# Fitting a nanobody to a bacterial monooxygenase

Oily side chains favor burial, while charged ones give up water reluctantly unless a partner is waiting. A binder for this site on an antibiotic biosynthesis monooxygenase from Gammaproteobacteria has to deal with both, because its helices, strands and loops set methionine, leucine and phenylalanine close to arginine and aspartate.

The target sequence: MAIGMIARIKIQEGKNDEFEAVFKKLEAAVAENEDGCNFYSCHRTEDPNVYVVLEQYKDGDAMAAHGKSDHFRTFGREMGAFMDGRPDLEQLTSIS

The starting nanobody: EVQLVESGGGLVQAGGSLRLSCVASGITLDGPETAWYRQPPGNERDWVATIYYGFPHYADSVKGRFTVSRDNAKNTLYLQMNSLEPEDTATYYCWDRLHQIWGQGTLVTVSS

Backbone model:
């Protein structure tokens, strides 16, 4: 069964353009390099300082590989400069 | 057998230090989050500190006093606790998000 993840990311006020620019690079790198990631997409919410990332990995090994990847280490560090605290995570299991 | 085992708890005077360890077996601590929680006597379990994909985060009540770290070679999560206060008295639990498992806990008692 696939593993879903909802990540809610709070950002520092006024950092939207910078955060979104880095996240678009990360999304592209995930799509190009992570065969085990089914989708990885960042969304704006009604709170302008909160983003939601919708993620799905084919298994736990794929999720671990995402965190170890050079692109996640690079862009994760860059977007960390615009974040306000730890992401709020909700882990899910697919029904099929 | 998959398990998380905490150790390093004990009785310490206020202002003292302790280092907690959480050793994983049967799994590797390389998922999105491995964390420390604590349950004070008669209260709910509260988040303390997290390694999120290698990045440390802390509850406000412990910032500057506690340090979370991970030793990949030993498959072990650590919590260094300095400047302990009586309010830090709790059973401390290790938790791994990917496998959704808890350790059995280690008791920390801070006396005044």
């Amino acid at each position: 069964m696939a593993i879903g993840m909802i990540a809610r990311i709070k950002i520092q006020e006024g950092k939207n353009d910078e955060f979104e620019a880095v996240f678009k690079k990360l999304e592209a790198a995930v799509a190009e390099n992570e065969d085990g990631c089914n989708f990885y997409s960042c969304h704006r919410t009604e709170d302008p300082n909160v983003y939601v990332v919708l993620e799905q990995y084919k298994d736990g090994d794929a999720m671990a590989a995402h965190g170890k990847s050079d692109h996640f280490r690079t862009f994760g560090r860059e977007m960390g400069a615009f974040m306000d605290g730890r992401p709020d995570l909700e882990q899910l299991t697919s029904i099929s | 057998e998959v398990q998380l085992v905490e150790s390093g708890g004990g009785l310490v005077q206020a202002g003292g230090s302790l280092r907690l360890s959480c050793v994983a077996s049967g799994i590797t601590l390389d998922g999105p989050e491995t964390a420390w929680y604590r349950q004070p006597p008669g209260n709910e379990r509260d988040w303390v500190a997290t390694i999120y994909y290698g990045f440390p985060h802390y509850a406000d009540s412990v910032k500057g006093r506690f340090t979370v770290s991970r030793d990949n070679a030993k498959n072990t999560l650590y919590l260094q606790m300095n400047s302990l206060e009586p309010e830090d008295t709790a059973t401390y639990y290790c938790w791994d998000r990917l496998h959704q498992i808890w350790g059995q806990g280690t008791l920390v008692t801070v006396s005044s």

Residues are numbered sequentially along each chain, without an antibody numbering scheme. Every structure and every change in binding here is computed, not measured. Each trial makes substitutions in the nanobody and is compared with the best design so far.

## 1. What do two large aromatics do in CDR1?

D30W and E33Y replace two acids in the binder's first recognition loop, CDR1. D30 forms a salt bridge with target K68, and E33 forms one with target R86.

The pair is predicted to destabilize the complex severely, leaving no reliable binding geometry. Neither ring can replace a negative charge, a plausible cause, though the two effects cannot be separated here.

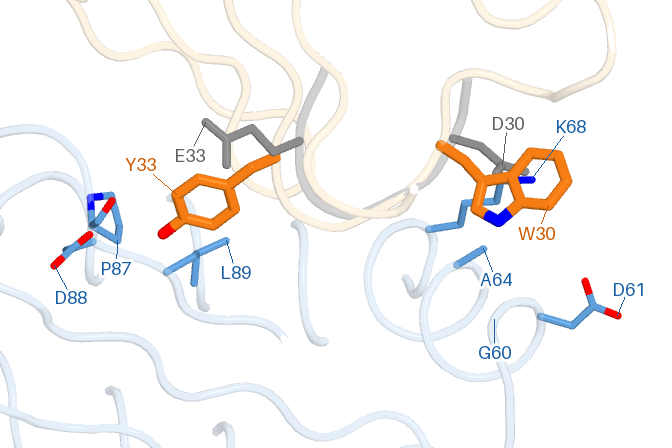
D30W and E33Y near target K68, P87 and L89, with old side chains gray, new ones orange and target residues blue. Only one of the repeated predictions is pictured each time, with dashes for its possible hydrogen bonds; the text follows the consensus of the predictions, so the two can differ.

## 2. Can lysine stand in for tyrosine 53?

Y53K changes a CDR2 residue whose ring lies against H66, G67 and F72 in a helical part of the target.

This is predicted to be very harmful, and the nanobody's placement becomes uncertain. Glycine has no side chain, so G67 probably offers a flat spot that suits a ring better than a flexible, charged chain.

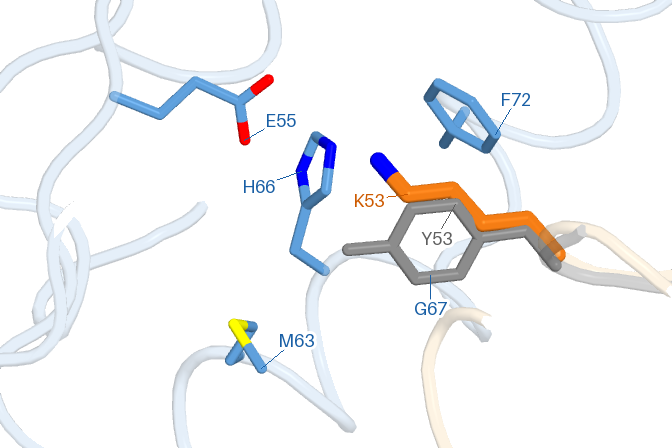
Y53K beside target H66, G67 and F72.

## 3. How does an acid fare in the same place?

Y53D puts a short, negative side chain where tyrosine meets target H66, G67 and F72.

Again the prediction is a large loss of stability, with no dependable model of the complex. Since both charges fare badly, losing the ring or burying a charge is a likelier cause than the sign of that charge.

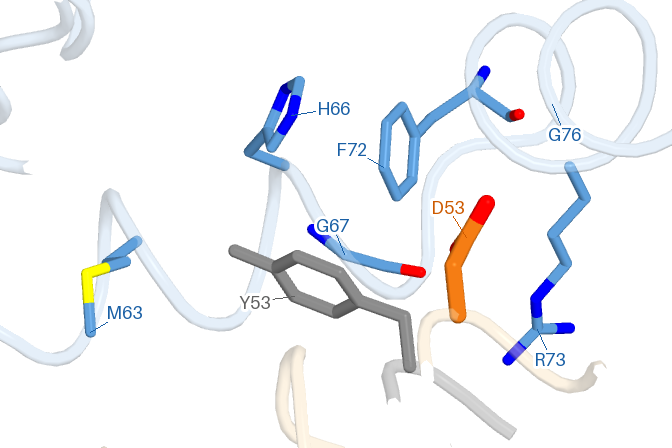
Y53D near target H66, G67, F72 and R73.

## 4. What about an acid at 57 and alanine at 98?

H57E replaces a CDR2 histidine that rests on target R86 and hydrogen-bonds to its backbone. L98A trims a CDR3 leucine that touches target G60 and makes a backbone hydrogen bond to Q91.

Together they are predicted to destabilize the complex greatly, and no clear arrangement emerges. Glutamate might seem a natural partner for arginine, but both substitutions remove surface that lay against the target, and either could be responsible.

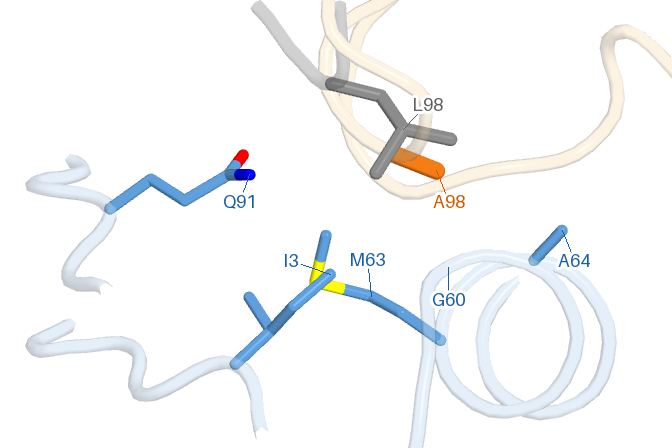
L98A near target I3, G60, M63 and Q91.

## 5. Can the residues around target L89 be more hydrophobic?

Y52L removes a CDR2 ring that sits against target P87 and L89. R97F replaces a CDR3 arginine that touches L89 and hydrogen-bonds to its backbone.

The combination is predicted to be highly harmful, with the docking left unresolved. Phenylalanine's side chain cannot make that hydrogen bond, and leucine may cover the proline less well than a flat ring does.

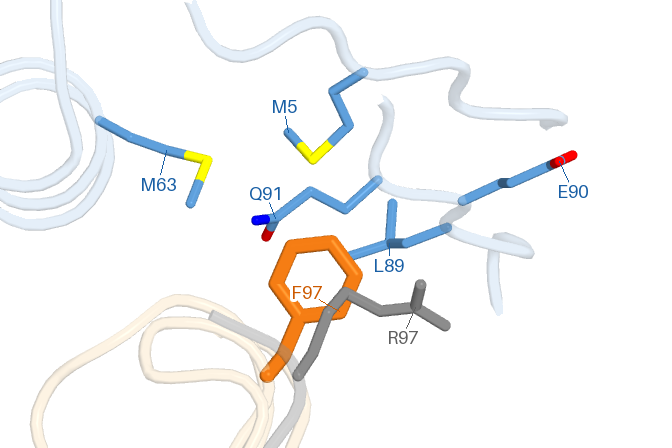
R97F near target M5, L89, E90 and Q91.

## 6. How does a bigger ring at 53 go with a small residue at 97?

Y53W enlarges the ring against target H66, G67 and F72, while R97A removes the side chain that bonds to the backbone of target L89.

A steep drop in stability is predicted, and the nanobody has no convincing position. Tryptophan may be too bulky, or losing the arginine may be enough. The binder is still the starting design.

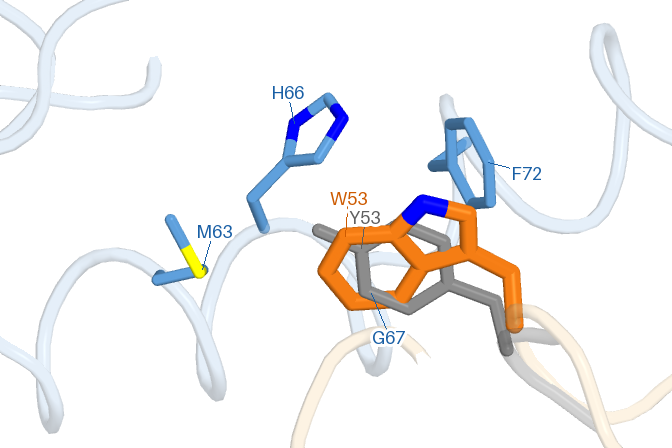
Y53W, laid onto the earlier design's pose, beside target M63, H66, G67 and F72.

## 7. What does phenylalanine do at 54 and 98?

G54F adds a ring to CDR2, where glycine makes no steady contact. L98F enlarges the leucine that touches target G60 and bonds through its backbone to Q91.

The pair is predicted to stabilize the complex and becomes the best design so far. F54 lies against target F72 and R73. F98 keeps the earlier contacts and also reaches target I3 and M63. Both rings probably bury more nonpolar surface, though their shares of the gain are unknown.

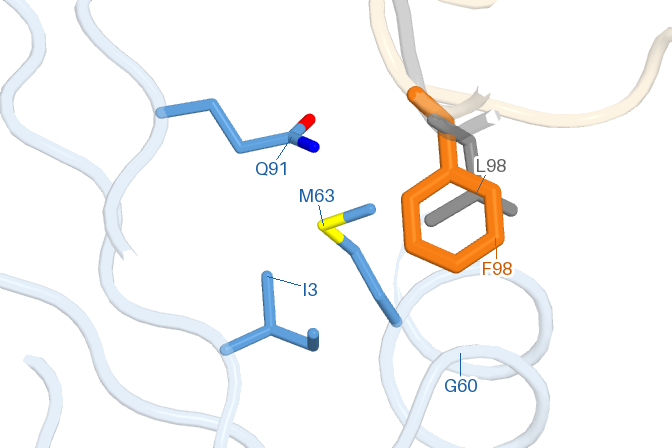
L98F among target I3, G60, M63 and Q91.

## 8. Can CDR2 take a more polar face?

Y53Q and F55E replace two rings. In the current design, Y53 touches target G67 and F72, and F55 touches G76 and R77.

This is predicted to be very harmful, and the complex cannot be modelled with confidence. Any attraction between glutamate and target R77 apparently fails to make up for stripping two rings from the helical surface.

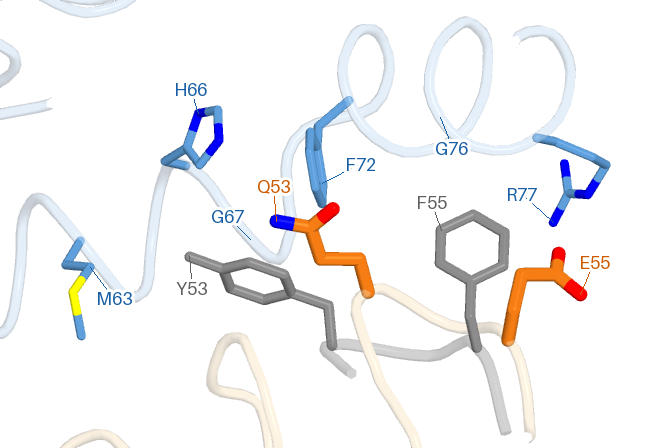
Y53Q and F55E near target G67, F72, G76 and R77.

## 9. What about flexible chains at 53 and 54?

Y53E replaces the tyrosine on target G67 and F72, and F54M replaces the phenylalanine on F72 and R73.

These substitutions are predicted to destabilize the complex sharply, again without a trustworthy structure. Methionine is at least still hydrophobic, so the earlier results with charges at 53 make glutamate the stronger suspect.

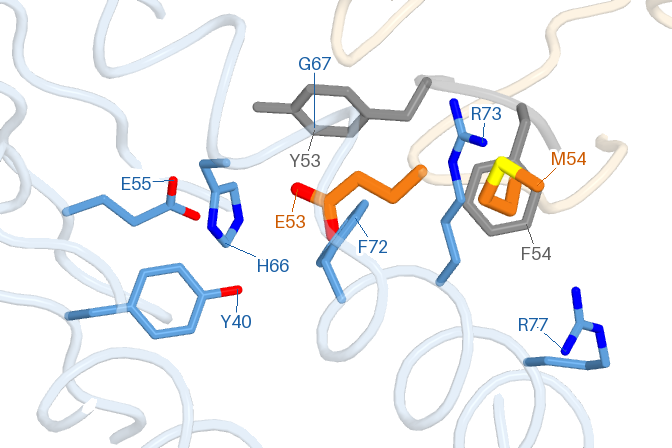
Y53E and F54M near target H66, G67, F72 and R73.

## 10. What happens with serine at 98?

F98S removes the ring that touches target I3, G60 and M63 at a position whose backbone bonds to Q91.

On its own, this is predicted to be harmful. The backbone bond survives, but all three ring contacts go. Binder P32 also loses target M5, while binder F54 picks up R77. The side chain at 98 therefore seems to contribute by covering a nonpolar patch.

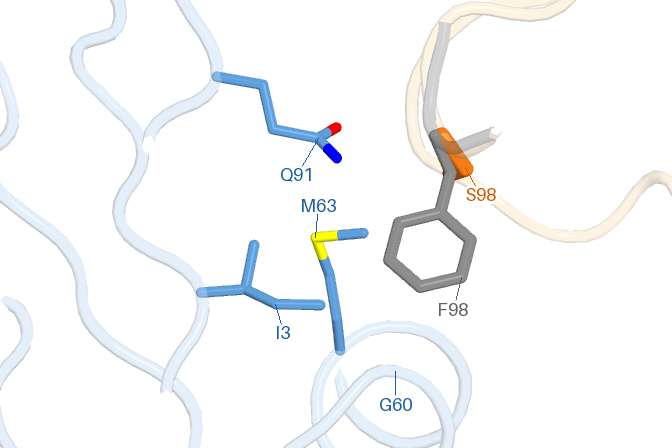
F98S near target I3, G60, M63 and Q91.

## 11. How do tyrosine at 30 and lysine at 57 combine?

D30Y removes the salt bridge to target K68. H57K replaces the histidine that lies on target R86 and bonds to its backbone.

The predicted destabilization is large, and the binding mode is left in doubt. Lysine would put a positive charge beside arginine, which could be repulsive, but this trial cannot separate that from the change at 30.

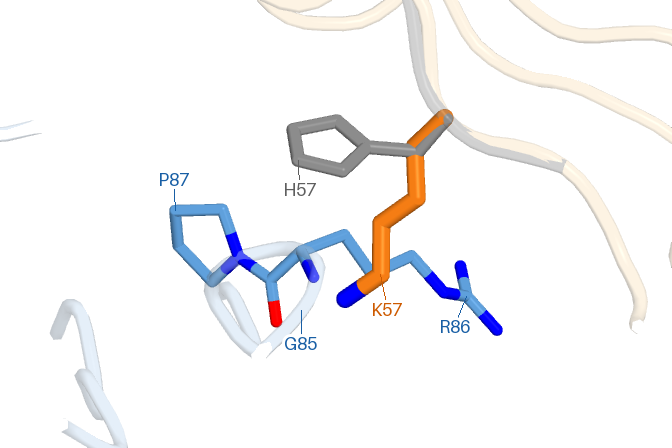
H57K, laid onto the earlier design's pose, beside target G85, R86 and P87.

## 12. What if 57 and 97 become leucine and serine?

H57L and R97S replace the side chains that hydrogen-bond to the target backbone at R86 and L89, respectively.

The pair is predicted to be harmful. Binder L57 still rests on R86, but S97 only grazes target Q91, and both hydrogen bonds disappear. Binder Y37 gains a hydrogen bond to R86 and F98 leans on Q91, apparently too little to compensate.

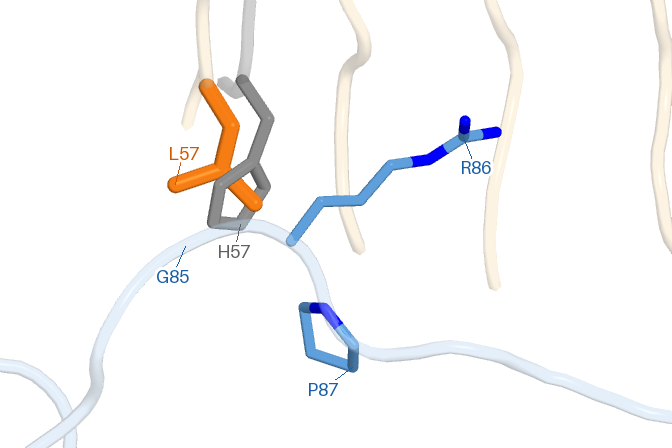
H57L beside target G85, R86 and P87.

## 13. What do close relatives do at 33 and 54?

E33D shortens the acid paired with target R86 by one carbon. F54Y adds a hydroxyl to the ring on target F72 and R73.

Modest as they look, they are predicted to destabilize the complex greatly. Binder D33 touches target L89 but forms no salt bridge, and Y54 keeps R73 but loses F72. Aspartate may be too short to reach the arginine, though the hydroxyl could also be costly.

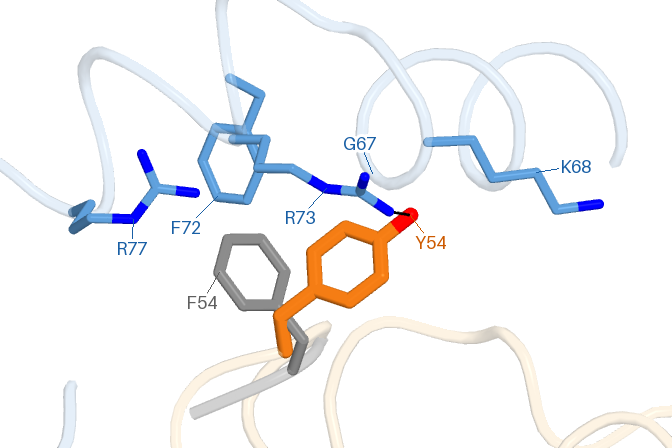
F54Y near target F72, R73 and R77.

## 14. Does it matter which ring carries a hydroxyl?

Y53F takes the hydroxyl off the ring on target G67 and F72. F98Y adds one to the ring on target I3, G60 and M63.

The swap is predicted to be harmless but brings no clear gain, so it is not kept. Y98 preserves the old contacts, F53 adds target H66, and binder Y52 and F55 now touch F72. Unless two effects cancel, the rings seem to matter more than their hydroxyls.

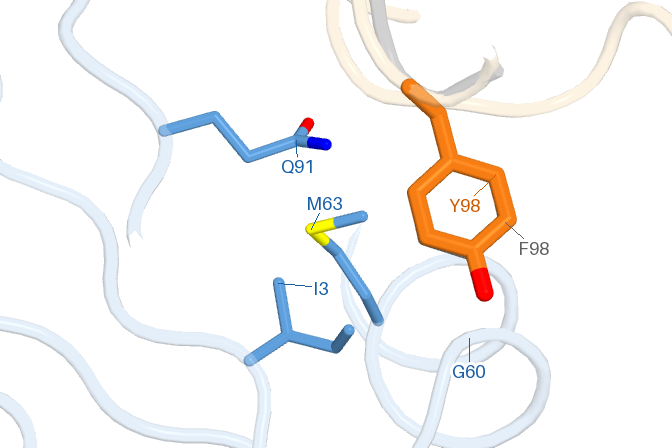
F98Y among target I3, G60, M63 and Q91.

## 15. What does tryptophan at 30 do alone?

D30W returns without a partner, replacing the aspartate that pairs with target K68.

Predicted stability is essentially unchanged, and the substitution is not carried forward. W30 lies against target A64 and K68, perhaps trading the salt bridge for equally useful packing. This points to E33Y as the main problem in trial 1, although the surrounding design has since changed.

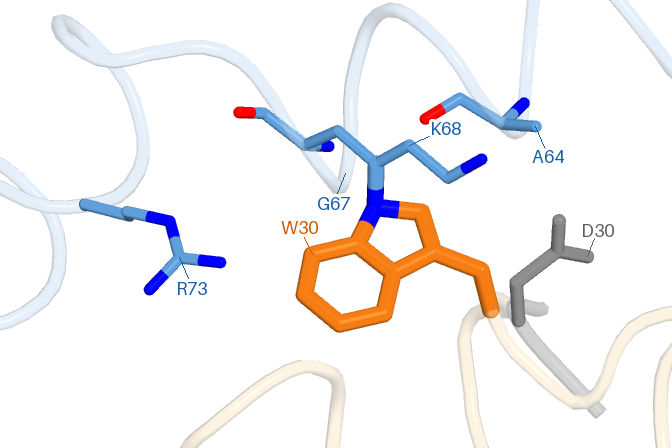
D30W near target A64, G67 and K68.

## 16. How does phenylalanine compare with histidine at 57?

H57F replaces the ring that rests on target R86 and hydrogen-bonds to its backbone.

This single substitution is predicted to be helpful and gives a new best design so far. The hydrogen bond is lost, but F57 spreads across target G85, R86 and P87. A broad, nonpolar ring seems to suit this loop. Leucine reached only R86 in trial 12, where the loss may also have come from R97S.

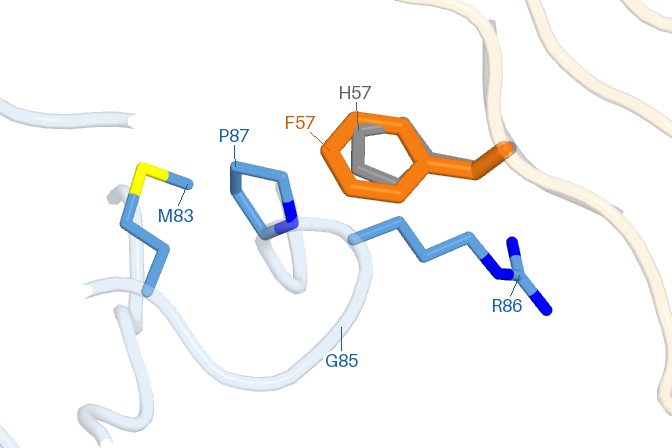
H57F beside target M83, G85, R86 and P87.

## 17. What follows from a charge reversal at 30 and leucine at 55?

D30R reverses the charge that pairs with target K68. F55L shrinks the side chain on target G76 and R77.

Together they are predicted to stabilize the complex, and both are kept. R30 forms a salt bridge with target D61 and touches A64. L55 only brushes target G76 and G80, while binder F54 gains G76 and F57 gains M83. The new charge pair may help, as may extra room for the rings, but neither substitution is tested alone.

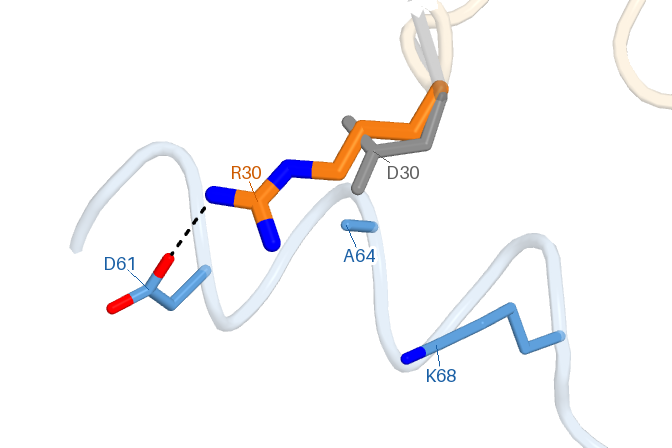
D30R near target D61, A64 and K68.

## What this target wants from a binder

The best design overall carries D30R, G54F, F55L, H57F and L98F. It is predicted to form a far more stable complex than the starting nanobody, with a confidently modelled interface.

The final sequence: EVQLVESGGGLVQAGGSLRLSCVASGITLRGPETAWYRQPPGNERDWVATIYYFLPFYADSVKGRFTVSRDNAKNTLYLQMNSLEPEDTATYYCWDRFHQIWGQGTLVTVSS

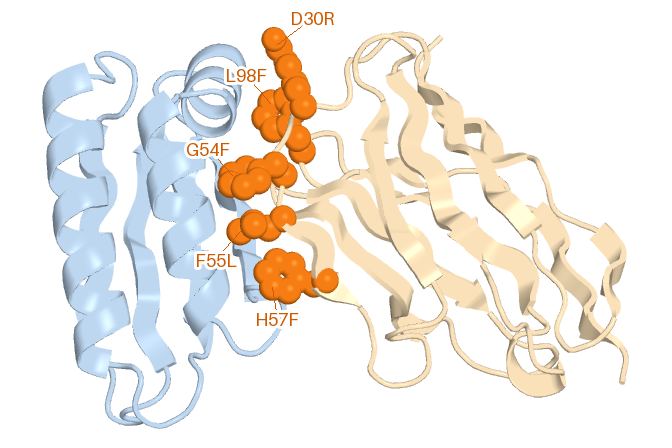
The final complex, with the target pale blue, the binder pale orange and the side chains that differ from the start as orange spheres.

The predictions favor aromatic rings at four binder positions. These are tyrosine or phenylalanine at 53 against target H66, G67 and F72; phenylalanine at 54 along F72, R73, G76 and R77; phenylalanine at 57 over the loop from M83 to P87; and phenylalanine or tyrosine at 98 on I3, G60 and M63. Binder P32, W47 and Y52 add packing against target M5 and M63, R86, and P87 and L89, respectively.

They also favor keeping two polar anchors: binder E33, long enough to pair with target R86, and binder R97, which bonds to the backbone of target L89. Every variant that changes either fares worse, though always with a second substitution present. Position 30 is more permissive, accepting aspartate, tryptophan or an arginine that reaches target D61, and position 55 can do without its ring.

The clearest things to avoid, by these predictions, are a charge at 53 and a small polar residue at 98. Charges at 55 and 57, and tyrosine at 54, are also suspect, on the weaker evidence of paired substitutions.